The target is the phosphonate C-P lyase system protein PhnG from Clostridium.

Target sequence: MDRKKRTEILIRGNKNLHIELAEQIKSKYKINVVEEPENGLVMIKMRETAKRELFYLGEVLVTEAKVSINGTLGMGIVVGDNEELALNLAIIDCAYKCNFEETLCWNTLLTKEAIEINKKEFKEASKILKTKVDFRTMDV

Starting nanobody, numbered sequentially along its chain: EVQLVESGGGLVQAGGSLRLSCAASGSISDDDVLGWYRQAPGKQRVVVASILSEDITDYSNSVKGRFTISRDNAKNTVYLQMNSLKPEDTAVYYCWLMTRRFERYWGQGTQVTVSS

Predicted structure:
């Protein structure tokens, strides 16, 4: 599972997942916090469809953290003000970069959470569709 | 609370096979992640294998191709088939379960000893 996909799961999923994975690393390895979690601004650009040009849309608040394990740097960045998640993302990133044994068995946990995220999104989409049908039925 | 009880450990010669079983006291859900850890003498407990479904499994590099994890939810049981055993596989093997709410449960462990 690539970095982008696992990061998406960890951000969108239950907070207990990123806490659990980070704890497996904290309990076994010495973690040096290189940069404490702190806020920053990230520029957003989008392509305007009509002119096919990049357009500066604005800035988004992020929380960023950096850690080191055995001299390897890991980085966590998340939209909003979430210091715990940013720190845990940095720890998890470092664990993958170090190729720690723990990461080899995280796929089942990440896949489980991805399934739960999809179930939640499907249920919310189904409620929206039922509401649209009910409005049409009531008008007719 | 879930209680986990391992069985099937013992003494086996190198190249041999064992099948570990872990029975849960309550129903296991399709959403539960089950797995096995092991702890060799003087070492920390390390992951061996985990399973969500027959198609979604993970193995440590040291056991890939030799060990197979499986589950039978109707029997509330997870299995570890261990083939081509090596002396370095000698450890206490712990059954492990994580619920949908990320609650962790551990078994008491079963000893596996592989003689050379």
């Amino acid at each position: 599972m690539d970095r982008k996909k696992r990061t998406e799961i960890l951000i969108r999923g239950n907070k207990n997942l990123h806490i659990e994975l980070a704890e497996q690393i904290k309990s076994k390895y010495k973690i040096n916090v290189v940069e404490e979690p702190e806020n920053g601004l990230v520029m957003i650009k989008m392509r305007e469809t009509a002119k096919r040009e990049l357009f500066y849309l604005g800035e988004v608040l992020v929380t960023e953290a950096k850690v080191s394990i055995n001299g390897t740097l890991g980085m966590g960045i998340v939209v909003g003000d979430n210091e715990e998640l940013a720190l845990n993302l940095a720890i998890i990133d470092c664990a993958y970069k170090c190729n720690f044994e723990e990461t080899l068995c995280w796929n089942t946990l990440l896949t489980k959470e991805a399934i739960e995220i999809n179930k939640k999104e499907f249920k919310e989409a189904s409620k929206i569709l039922k509401t649209k049908v009910d409005f049409r039925t009531m008008d007719v | 609370e879930v209680q986990l009880v391992e069985s099937g450990g013992g003494l086996v010669q190198a190249g041999g096979s064992l099948r570990l079983s872990c029975a849960a006291s309550g129903s296991i859900s399709d959403d539960d992640v089950l797995g096995w850890y092991r702890q060799a003498p003087g070492k920390q407990r390390v992951v061996v294998a985990s399973i969500l479904s027959e198609d979604i499994t993970d193995y440590s590099n040291s056991v890939k191709g030799r060990f197979t994890i499986s589950r039978d939810n109707a029997k509330n049981t997870v299995y570890l088939q261990m083939n081509s055993l090596k002396p370095e596989d000698t450890a206490v093997y712990y059954c492990w379960l994580m619920t949908r709410r990320f609650e962790r449960y551990w078994g008491q462990g079963t000893q596996v000893t592989v003689s050379s």

All structures and binding outcomes here are predicted by computation, not measured.

## Mutant 1

Problem: Binder Ser50, in CDR2, hydrogen-bonds to target Thr108. Binder Asp58 rests against target Leu104, Cys105, Asn107 and Thr108, hydrogen-bonding to the backbone at Asn107 and Thr108. Would Ser50Leu with Asp58Met be considered affinity-maturing?

Solution: No, predicted affinity erodes severely, and the starting sequence remains the working design. No reliable binding arrangement emerges. Neither hydrophobic replacement can reproduce the old hydrogen bonds, a likely cause, though either swap could be responsible.

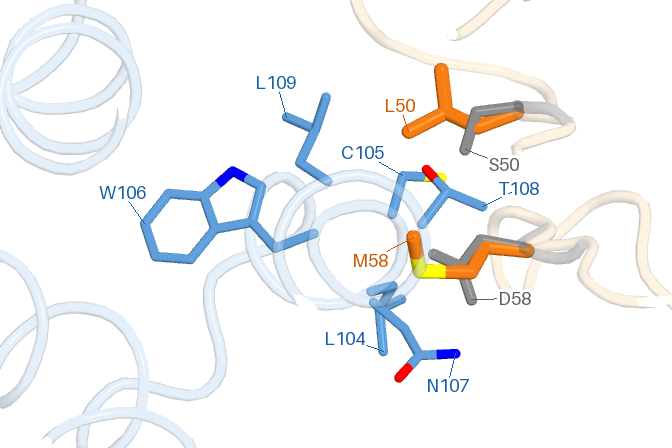
Ser50Leu and Asp58Met are laid onto the earlier pose beside target residues Leu104 to Leu109, with old side chains gray, new ones orange and target residues blue. In every panel, a dashed line is a polar contact in that particular model; only those that persist from model to model count as bonds in the text.

## Mutant 2

Problem: Binder Ser50 hydrogen-bonds to target Thr108, and the backbone of binder Thr99, in CDR3, to target Lys112. True or false: with Ser50Thr and Thr99Asn, the nanobody binds less tightly.

Solution: False; it is predicted to bind more tightly, and both swaps are kept. Thr50 preserves the hydroxyl and its hydrogen bond, while Asn99 makes no lasting target contact. These contacts do not explain the gain.

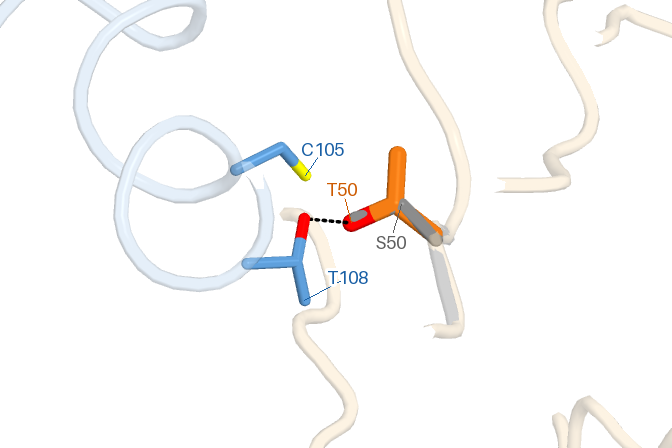
Ser50Thr is shown with target Cys105 and Thr108.

## Mutant 3

Problem: Binder Ser29, in CDR1, has no consistent target contact, while Ile56, in CDR2, lies against target Thr108 and Thr111. Do Ser29Phe and Ile56Val weaken or strengthen the grip?

Solution: They strengthen the predicted grip and join the working design. Phe29 finds no regular partner, Val56 keeps the same neighbours, and binder Met98 now meets target Leu109. The smaller valine may let the surfaces settle together, but neither swap is tested alone.

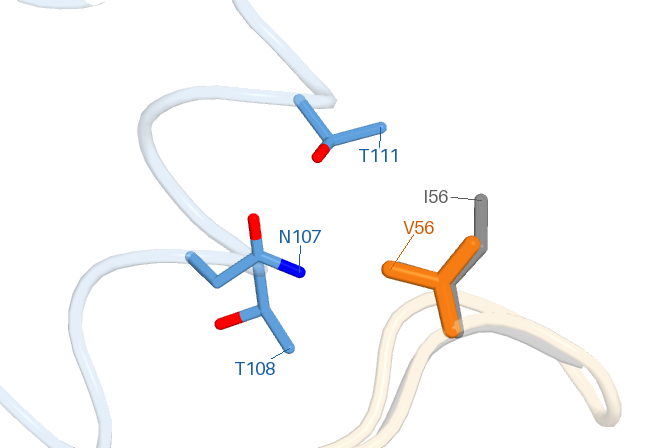
Ile56Val is shown with target Asn107, Thr108 and Thr111.

## Mutant 4

Problem: Binder Tyr59, in CDR2, only grazes target Leu104 and Cys105. What happens to affinity when Tyr59Ile is introduced?

Solution: Predicted affinity holds steady, and the working design keeps tyrosine. Ile59 just brushes target Cys105, suggesting that the aromatic ring adds little at this edge.

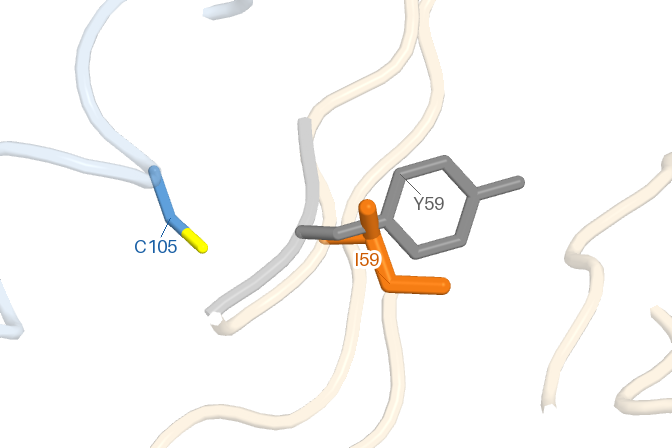
Tyr59Ile is shown with target Cys105.

## Mutant 5

Problem: Binder Tyr59 skims target Leu104 and Cys105, while Phe102, in CDR3, presses against target Asn14, Asn16 and Leu17. Would Tyr59Asp with Phe102Asp mature affinity?

Solution: No, the pair erodes computed affinity and is dropped. Asp59 stays peripheral. Asp102 loses target Asn14 and forms a salt bridge with target Lys112, but sits near the target's negatively charged Glu113. Repulsion, the missing ring or the charge at position 59 may outweigh that bridge and new contacts by binder Asp31, Trp96 and Asn99.

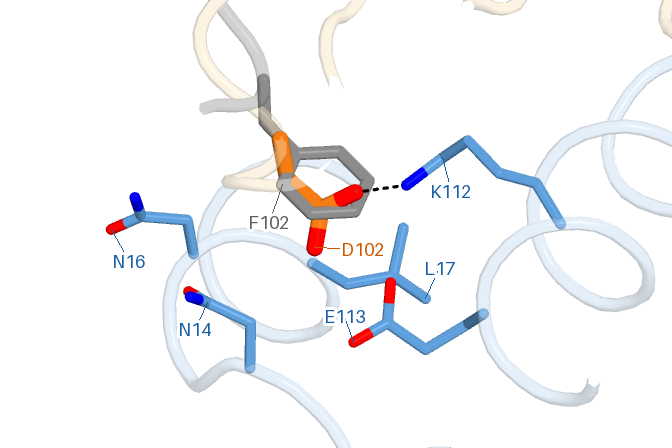
Phe102Asp is shown with target Asn14, Asn16, Leu17, Lys112 and Glu113.

## Mutant 6

Problem: Binder Tyr59 lightly touches target Leu104 and Cys105. True or false: the Tyr59Glu mutant binds less tightly than the working design.

Solution: True, it is predicted to bind less tightly, so tyrosine stays. Glu59 makes the same faint contacts, which leaves the loss unexplained. Since isoleucine is tolerated, negative charge may be the difficulty.

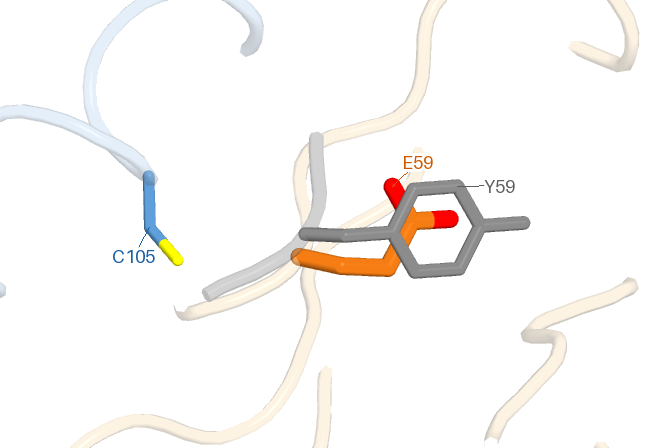
Tyr59Glu is shown with target Cys105.

## Mutant 7

Problem: Binder Thr50 sits against target Thr108, hydrogen-bonding to it and to the backbone of target Cys105. Binder Arg104, in CDR3, forms a salt bridge with target Glu20. Do Thr50Ile and Arg104Lys weaken or strengthen the grip?

Solution: They greatly weaken the modelled grip and are discarded. The nanobody cannot be placed with confidence. Isoleucine lacks the bonding hydroxyl, and lysine may reach the glutamate less well than arginine; either could matter.

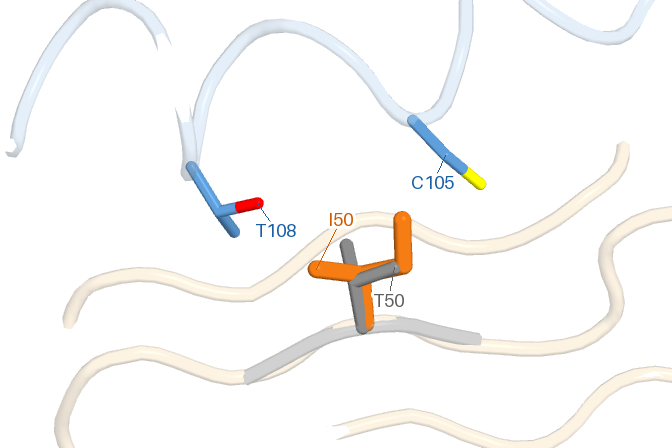
Thr50Ile is laid onto the earlier pose beside target Cys105 and Thr108.

## Mutant 8

Problem: Binder Asp31, in CDR1, lies near the like-charged target Glu116. Binder Asp58 nestles against target Leu104 and Cys105 and bonds to the target backbone at Asn107 and Thr108. What happens to affinity with Asp31Glu and Asp58Glu?

Solution: Predicted affinity falls, and both aspartates stay. Glu31 grazes target Lys112 and Glu116. Glu58 keeps only target Asn107 and loses the hydrogen bonds, while binder Trp96 replaces Val47 against target Cys105. Glutamate is probably too long for position 58, although that swap is not isolated.

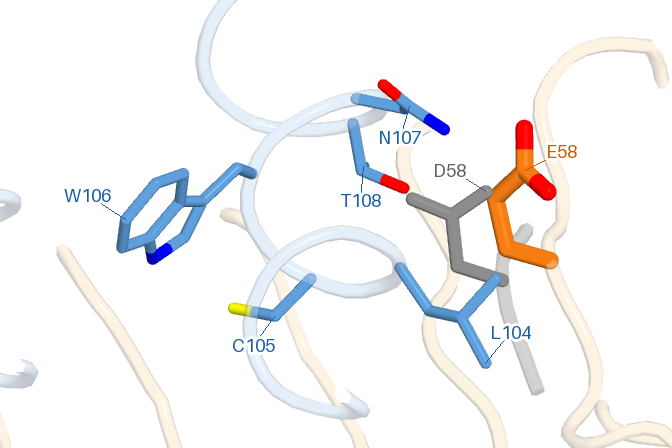
Asp58Glu is shown with target residues Leu104 to Thr108.

## Mutant 9

Problem: Binder Thr50 hydrogen-bonds to target Cys105 and Thr108, and binder Tyr59 brushes target Leu104 and Cys105. Would Thr50Arg with Tyr59Val count as affinity-maturing?

Solution: No, predicted affinity erodes sharply, and the working design stands. No dependable complex emerges. Because position 59 accepts the similar isoleucine, suspicion falls on the long, charged arginine occupying a small residue's place.

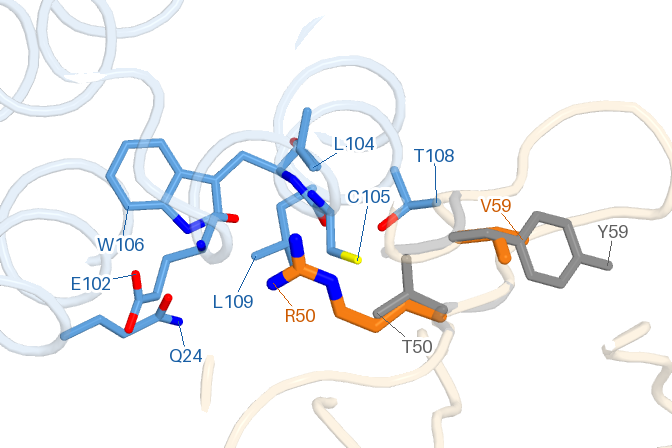
Thr50Arg and Tyr59Val are laid onto the earlier pose near target residues including Leu104, Cys105 and Thr108.

## Mutant 10

Problem: Binder Phe102 leans on target Asn14, Asn16 and Leu17. True or false: the Phe102Tyr mutant binds less tightly than the working design.

Solution: False; it is predicted to bind more tightly and becomes the working design. Tyr102 retains those neighbours, reaches target Lys112 and Glu113, and hydrogen-bonds to the latter. The ring apparently preserves the fit while its hydroxyl supplies a donor that the glutamate can use.

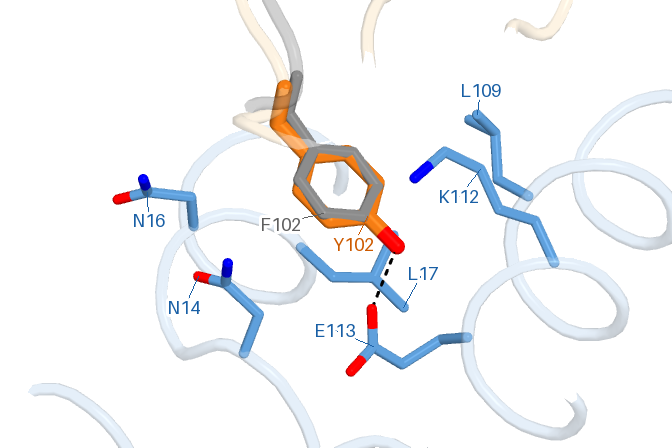
Phe102Tyr is shown with target Asn14, Asn16, Leu17, Leu109, Lys112 and Glu113.

## Mutant 11

Problem: Binder Asp31 sits near the negative charge of target Glu116, and binder Thr50 hydrogen-bonds to target Thr108. Do Asp31Thr and Thr50Ser weaken or strengthen the grip?

Solution: Neither; the predicted grip is essentially unchanged, and the swaps are not kept. Thr31 skims target Lys112, Glu116 and Lys119, Ser50 retains the hydrogen bond, and binder Ser60 leaves target Glu101. Removing the like charge seems to offer little, unless the swaps offset each other.

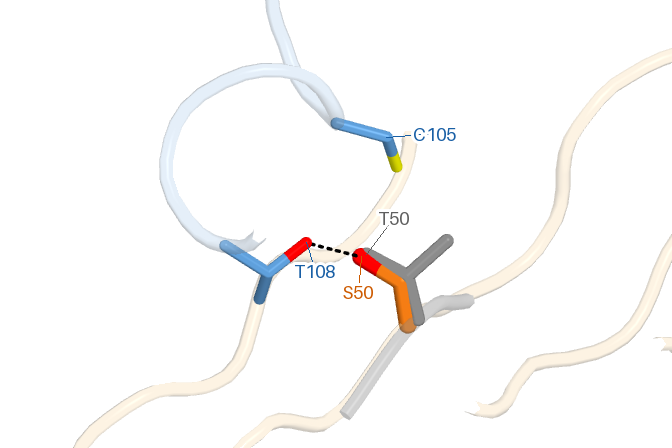
Thr50Ser is shown with target Cys105 and Thr108.

## Mutant 12

Problem: Binder Thr50 bonds to target Thr108, while Arg100, in CDR3, scarcely reaches target Asn14 and Lys112. What happens to affinity with Thr50Ser and Arg100Lys?

Solution: Computed affinity holds steady, leaving the working design unchanged. Ser50 hydrogen-bonds to target Thr108 and the Cys105 backbone, Lys100 remains marginal, and binder Val47 gains target Glu101. Either small hydroxyl residue appears to serve at position 50.

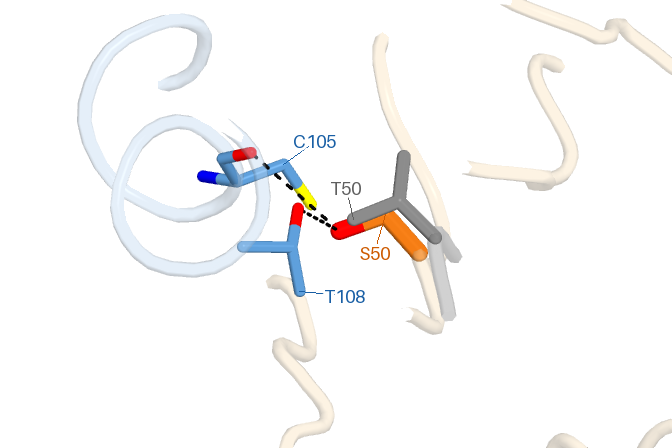
Thr50Ser appears beside target Cys105 and Thr108.

## Mutant 13

Problem: Binder Val33, in CDR1, fits against target Thr108, Leu109 and Lys112. Would Val33Phe be an affinity-maturing change?

Solution: No, it erodes predicted affinity heavily, and valine stays. Phe33 trades target Lys112 for Cys105. Binder Val47 loses target Cys105, and binder Leu52 and Val56 lose target Thr111. The bulky ring probably props its neighbours away from the target helix.

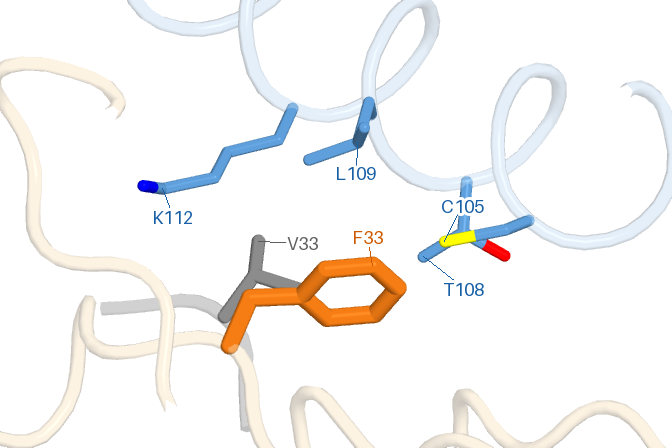
Val33Phe is shown with target Cys105, Thr108, Leu109 and Lys112.

## Mutant 14

Problem: In the binder's CDR2, Ile51 grazes target Thr108, and Tyr59 grazes target Leu104 and Cys105. True or false: with Ile51Thr and Tyr59Asp, the nanobody binds less tightly.

Solution: True, predicted binding is far weaker, and neither swap is kept. Both faint contact patterns persist, though binder Val33 loses target Thr108. That hardly explains so large a drop. An acid at 59 is again suspect, and polar Thr51 might disturb the nanobody's own packing.

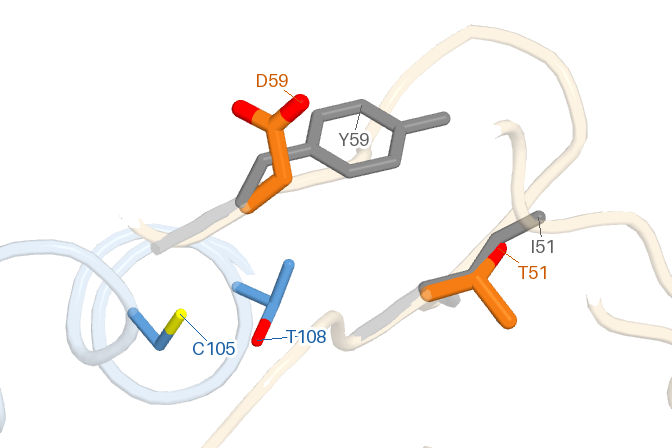
Ile51Thr and Tyr59Asp are shown with target Cys105 and Thr108.

## Mutant 15

Problem: Binder Met98, in CDR3, lies against target Glu20 and Leu109. Does Met98Ser weaken or strengthen the grip?

Solution: Neither; the modelled grip is about the same, and methionine stays. Ser98 only brushes target Leu109 and Lys112, and binder Ser60 loses target Glu101. Methionine's contacts apparently contribute little overall.

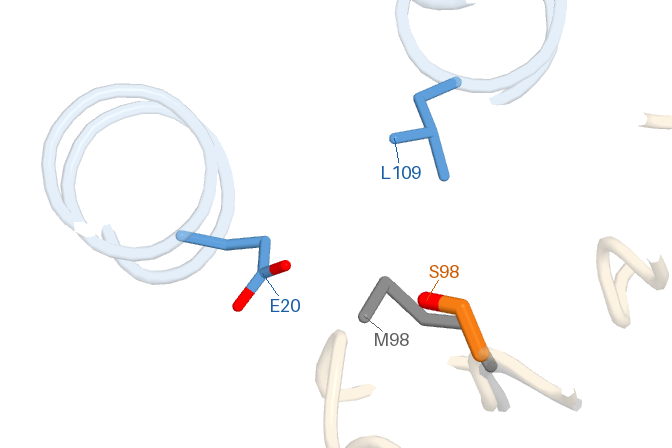
Met98Ser is shown with target Glu20 and Leu109.

## What the predictions favor

The best design is mutant 10, which carries Ser29Phe, Ser50Thr, Ile56Val, Thr99Asn and Phe102Tyr. It is predicted to bind far better than the start, with a confidently modelled interface.

Final sequence: EVQLVESGGGLVQAGGSLRLSCAASGSIFDDDVLGWYRQAPGKQRVVVATILSEDVTDYSNSVKGRFTISRDNAKNTVYLQMNSLKPEDTAVYYCWLMNRRYERYWGQGTQVTVSS

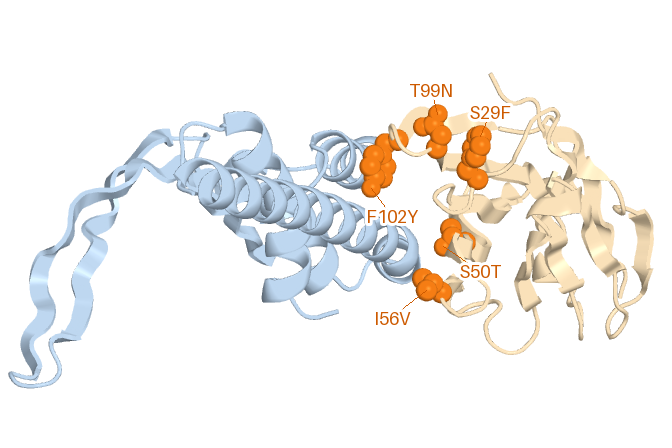
The final complex shows the target in pale blue and the binder in pale orange, with side chains that differ from the start as orange spheres.

The predictions favor compact side chains against the target helix around Thr108. On the binder, that means valine at 33, a small hydroxyl residue at 50, and aspartate at 58 to bond with the target backbone, supported by hydrophobic Val47, Leu52 and Val56. The evidence at 50 and 58 comes only from paired swaps. The clearest single gain is binder Tyr102, whose ring meets target Asn14, Asn16 and Leu17 while its hydroxyl can engage target Glu113. Binder Arg104 retains its salt bridge to target Glu20, though its importance is not tested alone.

Binder positions 31, 98 and 100 appear more forgiving. The predictions argue against a bulky ring at 33, hydrophobic or large residues at 50, longer side chains at 58, and acids at 59 and possibly 102.